Engineer: A binder at this site has to satisfy charged and polar groups while covering the aromatic rings among them. The target is a DNA-binding protein from an unclassified Siphonobacter, and the design is a 78-residue helical minibinder.

Target sequence: MKKIICTLAVVIGACQKPGGDDDTINPTKLYTPSELNAKSNGACDQAKAWEGQMVQVRGRIDQPVLTETQNGGKFWLRDEKGFIEVYVEGASAEDLQSLHHRVVKGRAVTVTGKAVAGERQTQFKCKKSLHVEISKADAVVF

Starting binder: SNLTEEEKRDAAWYAAYFFDENIEEWEKLSLEEQIKILEIILEYAPYASYYPNPKDAEPFRKFVEEKLKEAKEKLKNQ

This is the structural model for those sequences.
Amino acid sequence: MKKIICTLAVVIGACQKPGGDDDTINPTKLYTPSELNAKSNGACDQAKAWEGQMVQVRGRIDQPVLTETQNGGKFWLRDEKGFIEVYVEGASAEDLQSLHHRVVKGRAVTVTGKAVAGERQTQFKCKKSLHVEISKADAVVF
Amino acid sequence: SNLTEEEKRDAAWYAAYFFDENIEEWEKLSLEEQIKILEIILEYAPYASYYPNPKDAEPFRKFVEEKLKEAKEKLKNQ
């Protein structure tokens, strides 16, 4: 019978993996900003498995500062309990112009991009956080 | 109180954000202004998830408590 593959994976332990909130990103899952914010909890010296991974996130745009930059900028995606930052890096002039039209405060969007560690010294500690990095306007869809 | 739960959450979150991540602007405040902000962080901490990881949340609360005590002591010695 052709259903042996799952049984073998169970024996190896692949099917018993806990679900969850570990350091990884499922590239096909549509995350909320709060779910990604929870993955941001770390000190700067803590490596996170999500670093460099592709991620999909859906939320409402909150602080569009794209109008203030020539080659980039950032905006927040939020839900009821949290937010993450989306950074625009290395975008062409055409992509930046399109992003200015797409990134409107209060609009619900889906962003697909790279999970990147932001590191900064704060009063309390060196803080590592997750932000999403994009370079194309088609990374932001309605 | 006359604040909604959302307003308490926003107050605590933004007060903690200002204190923690805006060191230069924080240092420009008077001791009285610093004390007020630290008190807001602590009073509304139950409504906010500024550091949502438990490993950071309690140490951060203790850190804020220490800073508040220090600021009050400095004010009394002036």
């Amino acid at each position: 019978m052709k259903k042996i593959i799952c049984t073998l994976a169970v024996v190896i332990g692949a099917c018993q993996k806990p679900g969850g909130d570990d350091d990884t990103i499922n590239p096909t899952k549509l995350y909320t900003p709060s779910e990604l914010n929870a993955k941001s909890n770390g000190a700067c010296d803590q490596a996170k498995a999500w670093e460099g991974q592709m991620v999909q996130v859906r939320g409402r745009i909150d602080q569009p500062v794209l109008t203030e930059t020539q080659n980039g900028g950032k905006f927040w995606l939020r839900d009821e309990k949290g937010f993450i930052e989306v950074y625009v890096e290395g975008a062409s002039a055409e992509d930046l112009q399109s992003l200015h039209h797409r990134v409107v405060k209060g609009r619900a969007v889906t962003v697909t991009g790279k999970a990147v560690a932001g590191e900064r010294q704060t009063q309390f500690k060196c803080k590592k956080s997750l932000h999403v990095e994009i370079s194309k306007a088609d990374a932001v869809v309605f | 109180s006359n604040l909604t739960e959302e307003e308490k959450r926003d107050a605590a979150w933004y007060a903690a954000y200002f204190f923690d991540e805006n060191i230069e602007e924080w240092e420009k405040l008077s001791l009285e202004e610093q004390i007020k902000i630290l008190e807001i962080i602590l009073e509304y901490a139950p409504y906010a998830s500024y550091y949502p990881n438990p490993k950071d949340a309690e140490p951060f609360r203790k850190f804020v408590e220490e800073k508040l005590k220090e600021a009050k002591e400095k004010l009394k010695n002036q």

Analyst: Every structure and outcome here is computed, with no experiment behind it. Each round is compared with the best design so far.

Engineer: Are the binder substitutions D20L and P52H likely to harm binding?

Analyst: Yes, likely harmful. Binder D20, in helix 1, hydrogen-bonds to target T122 and the backbone of Q123 and F124, while the binder's loop residue P52 rests against target N41. Leucine's side chain cannot hydrogen-bond, which may matter, but the variant has no reliable pose and either change could be responsible.

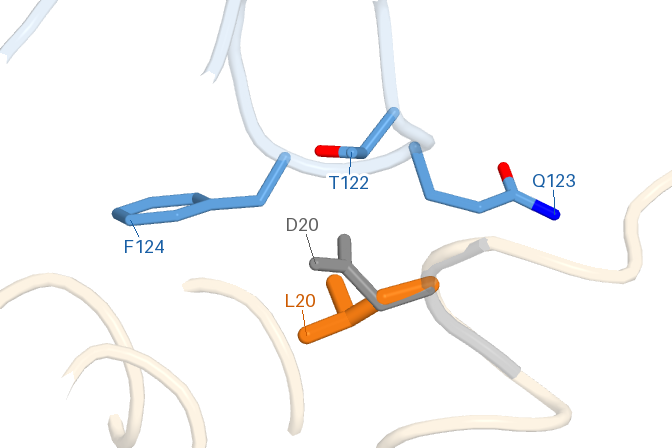
D20L laid onto the earlier pose near target T122, Q123 and F124, with the old side chain gray, the new one orange and target residues blue. Throughout, dashed lines are the polar contacts of just the one model drawn; the discussion ignores those that don't recur across predictions.

Engineer: Are F19L and Y50L likely to strengthen binding?

Analyst: No, they probably weaken it greatly. Binder F19, in helix 1, lies against target Q123 and hydrogen-bonds to it through its own backbone. The binder's loop residue Y50 only grazes target K127. Leucines may fill space less well than these rings, though their placement is uncertain.

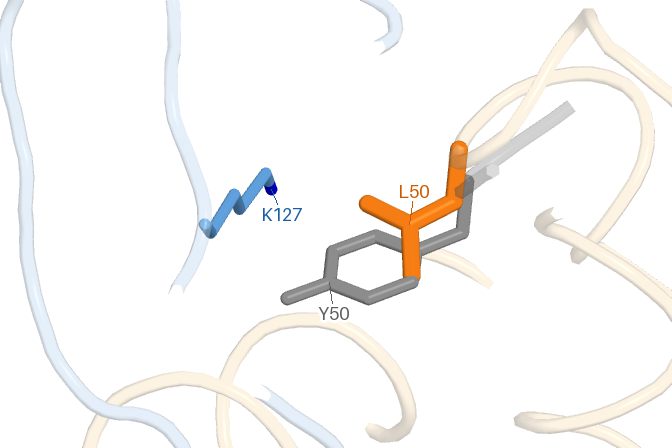
Y50L laid onto the earlier pose beside target K127.

Engineer: Suppose F19Y is introduced alone. What happens to binding?

Analyst: It probably weakens. Tyrosine keeps the ring that meets target Q123, yet no dependable pose emerges. The added hydroxyl may be hard to accommodate there.

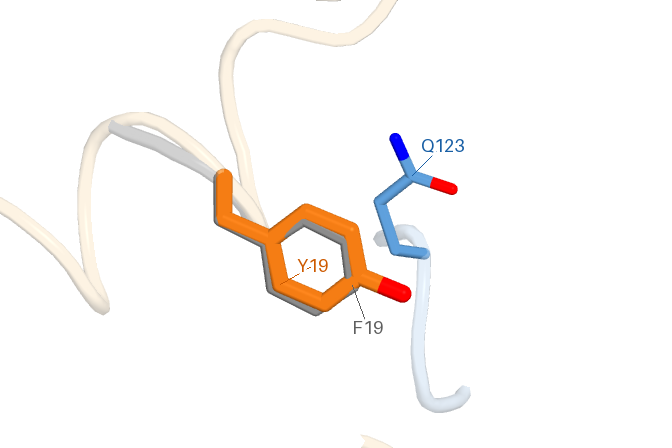
F19Y laid onto the earlier pose beside target Q123.

Engineer: Is D20R likely to be harmful?

Analyst: Yes, likely very harmful. The binder cannot be placed with confidence. Aspartate can accept hydrogen bonds from the target's T122 to F124 loop, and a long, positive donor like arginine presumably cannot take over that job.

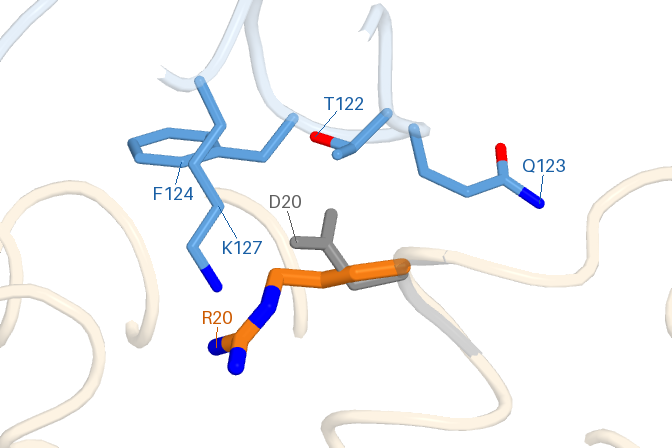
D20R laid onto the earlier pose near target T122, Q123, F124 and K127.

Engineer: Are D20S and Y51F likely to improve binding?

Analyst: No, they probably weaken it sharply. The binder's loop residue Y51 sits against target F124, K125 and K127. Phenylalanine drops its hydroxyl, and serine may be too short to reproduce D20's bonds. The new pose is unresolved, and the two effects cannot be separated.

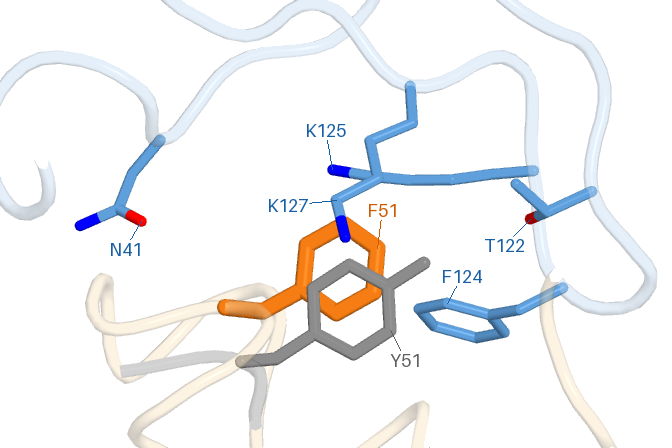
Y51F laid onto the earlier pose near target F124, K125 and K127.

Engineer: Suppose F60V goes into helix 4. What follows?

Analyst: Binding probably becomes much weaker. Binder F60 joins P59 and F63 around target F124. No trustworthy pose remains, but the smaller valine plausibly leaves a gap in that hydrophobic pocket.

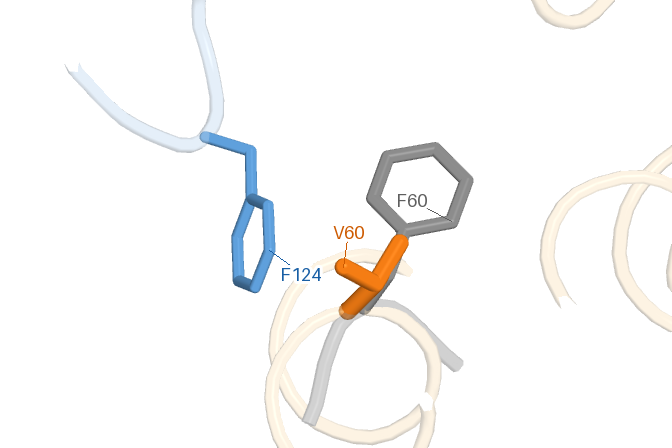
F60V laid onto the earlier pose beside target F124.

Engineer: Are W26Y and D56E likely to hurt binding?

Analyst: Yes, they likely do. Binder W26, in helix 2, just brushes target Q123, and the binder's loop residue D56 forms a salt bridge with target K125. Glutamate keeps the charge, while tyrosine might support the fold less well. Without a reliable pose, the cause stays open.

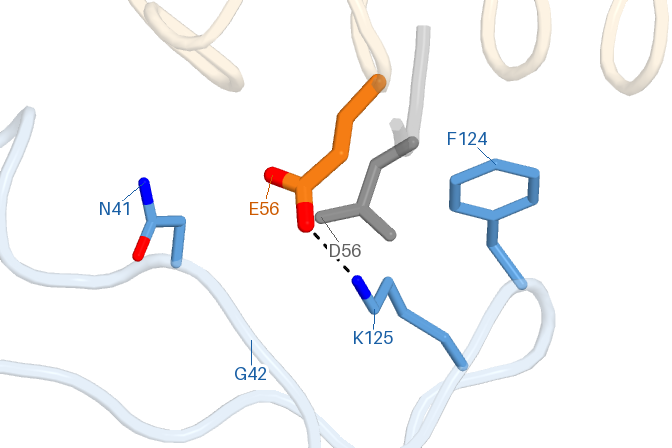
D56E with target N41, G42, F124 and K125.

Engineer: Is F19V likely to strengthen binding?

Analyst: No, it probably weakens it severely, so the starting binder remains the best design so far. The new contacts are uncertain. Together with the milder loss for tyrosine, this suggests that the position beside target Q123 prefers a large, nonpolar ring.

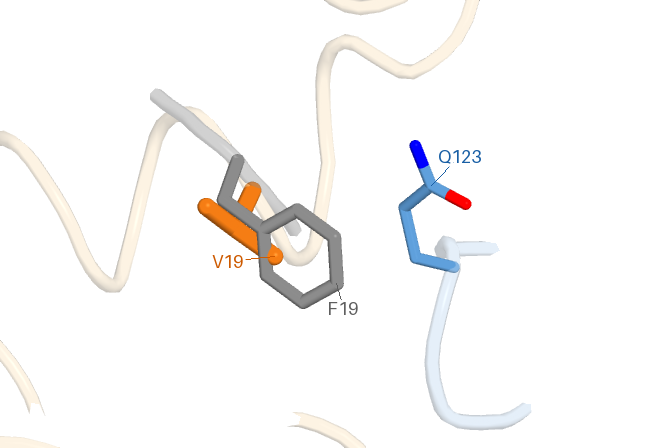
F19V laid onto the earlier pose beside target Q123.

Engineer: Suppose Y17K is introduced with D56E. What happens?

Analyst: Binding likely improves, and both are carried forward. Binder Y17, in helix 1, has no lasting target contact, whereas K17 lies against target W76 and forms a salt bridge with E85, despite the positive R120 nearby. Binder E56 keeps the bridge to target K125 and also reaches N41. The pose shifts, bringing binder W13 onto target W76. Both long side chains seem to combine packing with charge pairing, but neither earns the credit alone.

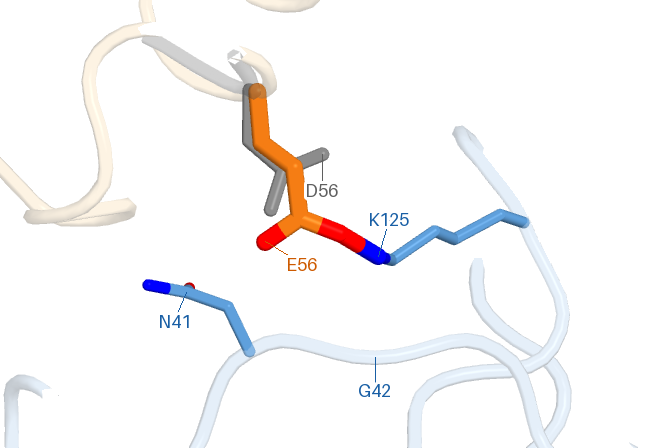
D56E near target N41, G42 and K125, with the old binder laid onto the new pose.

Engineer: Is adding W13F and I40L likely to be harmful?

Analyst: Yes, likely harmful. In helix 1, binder F13 still meets target W76 and F83, and position 40, in helix 3, has no stable target contact either way. However, the pose moves and binder Y14 loses a hydrogen bond to target Q63. Either the smaller ring or altered internal packing could reseat the helix.

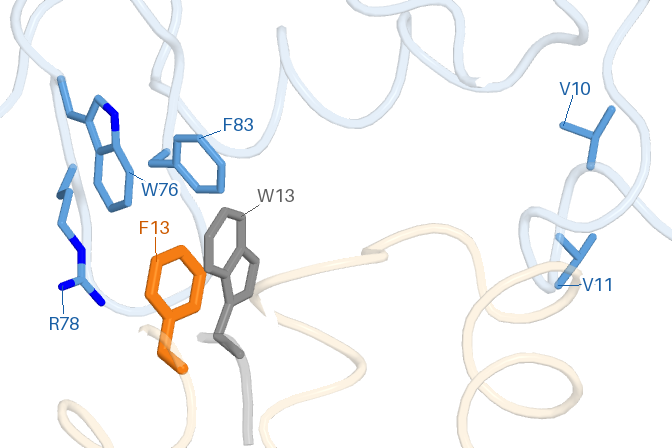
W13F with target W76, R78 and F83.

Engineer: Are Y14N and Y51F likely to tighten binding?

Analyst: No, a large loss is predicted. Binder Y14, in helix 1, touches target L8 as well as Q63, and the small, polar asparagine probably covers less surface, though no clear pose forms. Y51F appears in another losing pair, which makes it suspect without isolating it.

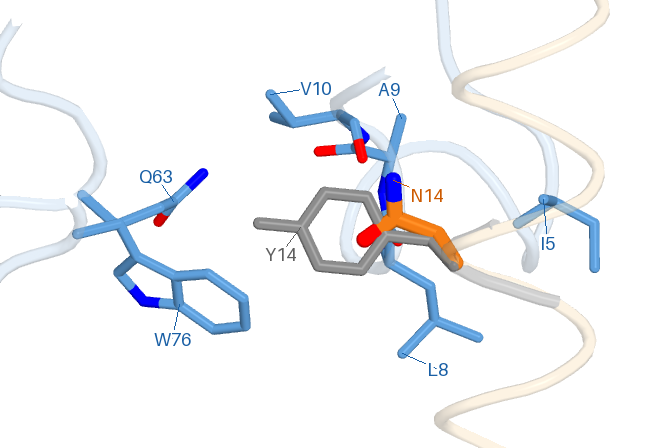
Y14N laid onto the earlier pose near target L8, Q63 and W76.

Engineer: Suppose the binder takes Y47H and Y51E. How does it fare?

Analyst: Binding probably weakens greatly. Binder Y47, in helix 3, only skims target G13 and A14, while Y51 lies against target F124, K125 and K127. Glutamate might seem suited to those lysines, but a ring may better cover their hydrocarbon stems. That is inference, since the pose is uncertain and both residues change.

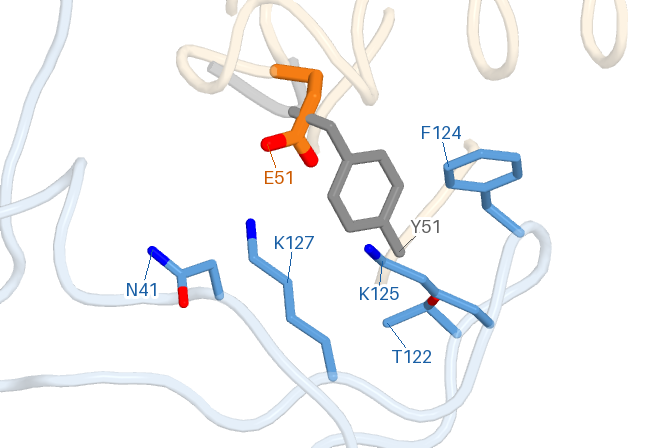
Y51E with target F124, K125 and K127.

Engineer: Are E5K and Y14F likely to harm binding?

Analyst: No, likely beneficial, and both are kept. Binder position 5, in helix 1, makes no steady contact before or after. F14 gives up target L8 and the hydrogen bond to Q63, still touches Q63, and gains W76 and F83. As the pose shifts, binder P46 and S49 form backbone hydrogen bonds with target K81. Binder K17 loses its bridge to target E85, and D20 loses a bond to the target's Q123 backbone. Removing the hydroxyl may let the ring settle among the target's aromatics, although E5K could contribute.

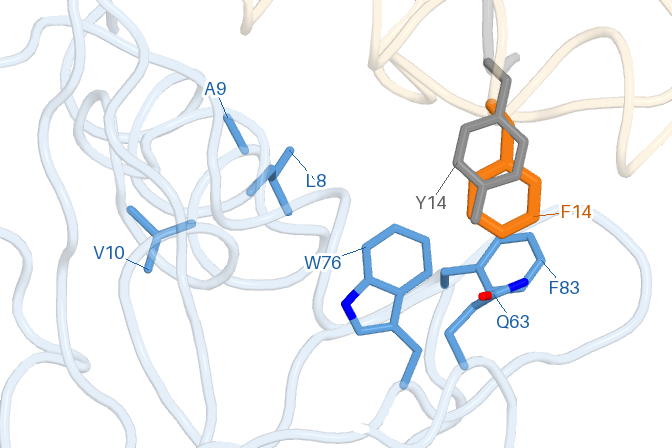
Y14F with target L8, Q63, W76 and F83.

Engineer: Are D20E and I23V likely to strengthen binding?

Analyst: No, they probably weaken it a great deal. Binder E20 keeps the bond to target T122 and gains a salt bridge with K127 and packing against F124, but loses the hydrogen bond to F124's backbone. In helix 2, binder V23 touches target Q123 but, unlike isoleucine, misses T122. A close fit to this loop seems to matter more than an added charge pair.

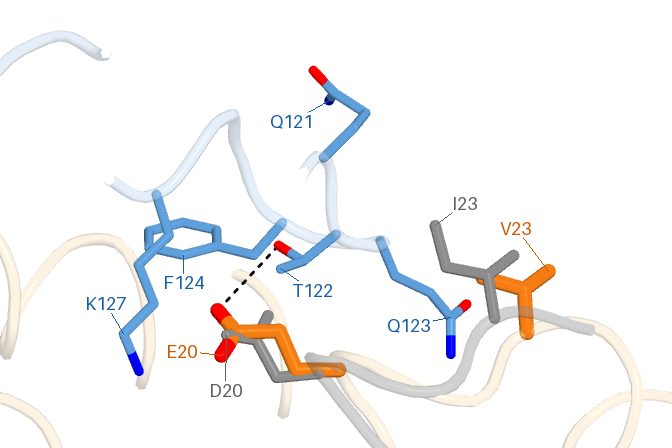
D20E and I23V with target T122, Q123, F124 and K127.

Engineer: Suppose K55S is introduced. What happens to binding?

Analyst: It likely improves, and the substitution stays. Neither residue at this binder loop position contacts the target consistently, so direct contacts don't explain the gain. Neighboring E56 now also rests against target K125, perhaps because removing a positive charge frees it to engage that lysine.

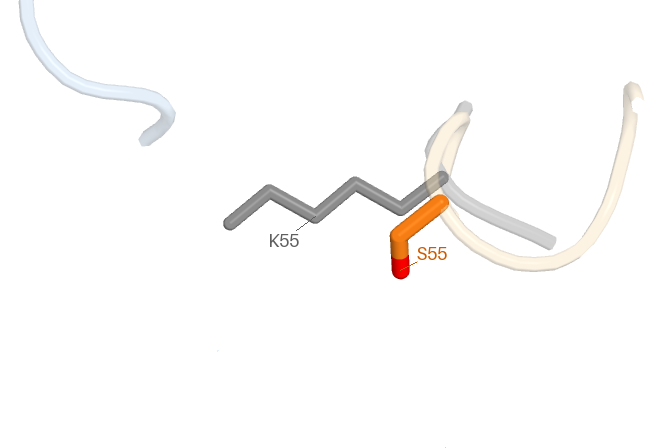
K55S, with no target residue close enough to draw.

Engineer: Are Y50L and P52D likely to be harmful?

Analyst: Yes, likely very harmful. In the best design so far, binder Y50 hydrogen-bonds to target K127, and P52 sits against target N37 and A38. Leucine lacks the hydroxyl, and aspartate may loosen a loop that proline stiffens, but there is no reliable pose to support either explanation.

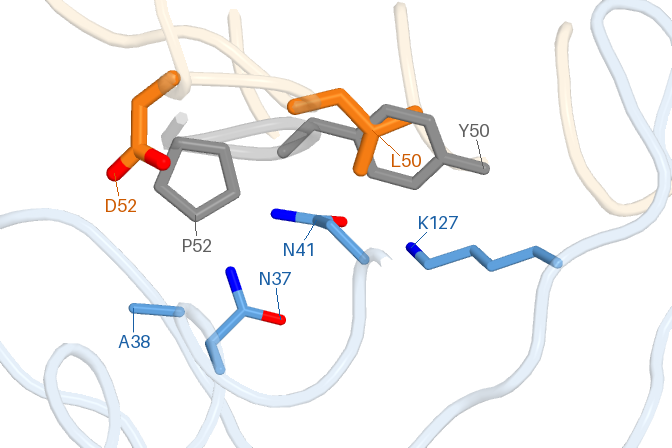
P52D and Y50L with target N37, A38, N41 and K127.

Engineer: Which design comes out best overall?

Analyst: The one carrying E5K, Y14F, Y17K, K55S and D56E. Its interface is modelled with confidence, and it is predicted to bind far better than the start.

Final binder: SNLTKEEKRDAAWFAAKFFDENIEEWEKLSLEEQIKILEIILEYAPYASYYPNPSEAEPFRKFVEEKLKEAKEKLKNQ

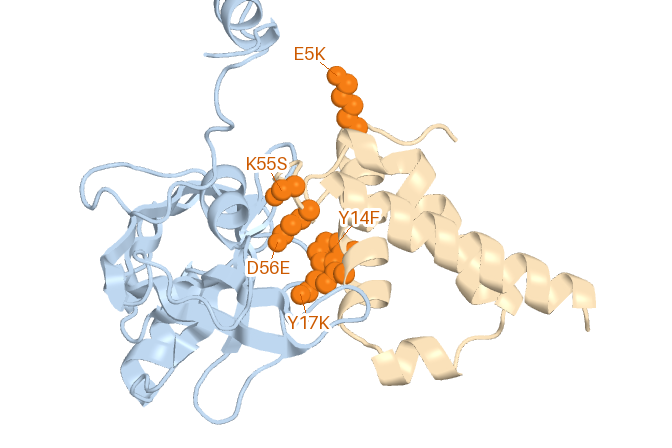
The final complex, with the target pale blue, the binder pale orange and side chains that differ from the start as orange spheres.

Engineer: What does this target want from a binder?

Analyst: The predictions favor a close fit around the target's T122 to F124 loop. On the binder, that means aspartate at 20 for hydrogen bonds, F19 and I23 for packing, and Y51, P59, F60 and F63 around the target's phenylalanine.

They also favor covering target W76 and F83 with binder W13 and F14, with K17 alongside. Acidic binder residues meet the positive groups: E21 pairs with target R120 and K127, and E56 with target K125, preferably with serine rather than lysine beside it at 55.

The changes to avoid are shrinking F19 or F60, adding a hydroxyl at 19, and putting arginine at 20. Other replacements of D20, even glutamate, and changes to W13, Y50, Y51 or P52 also look unfavorable, though that evidence comes only from paired substitutions.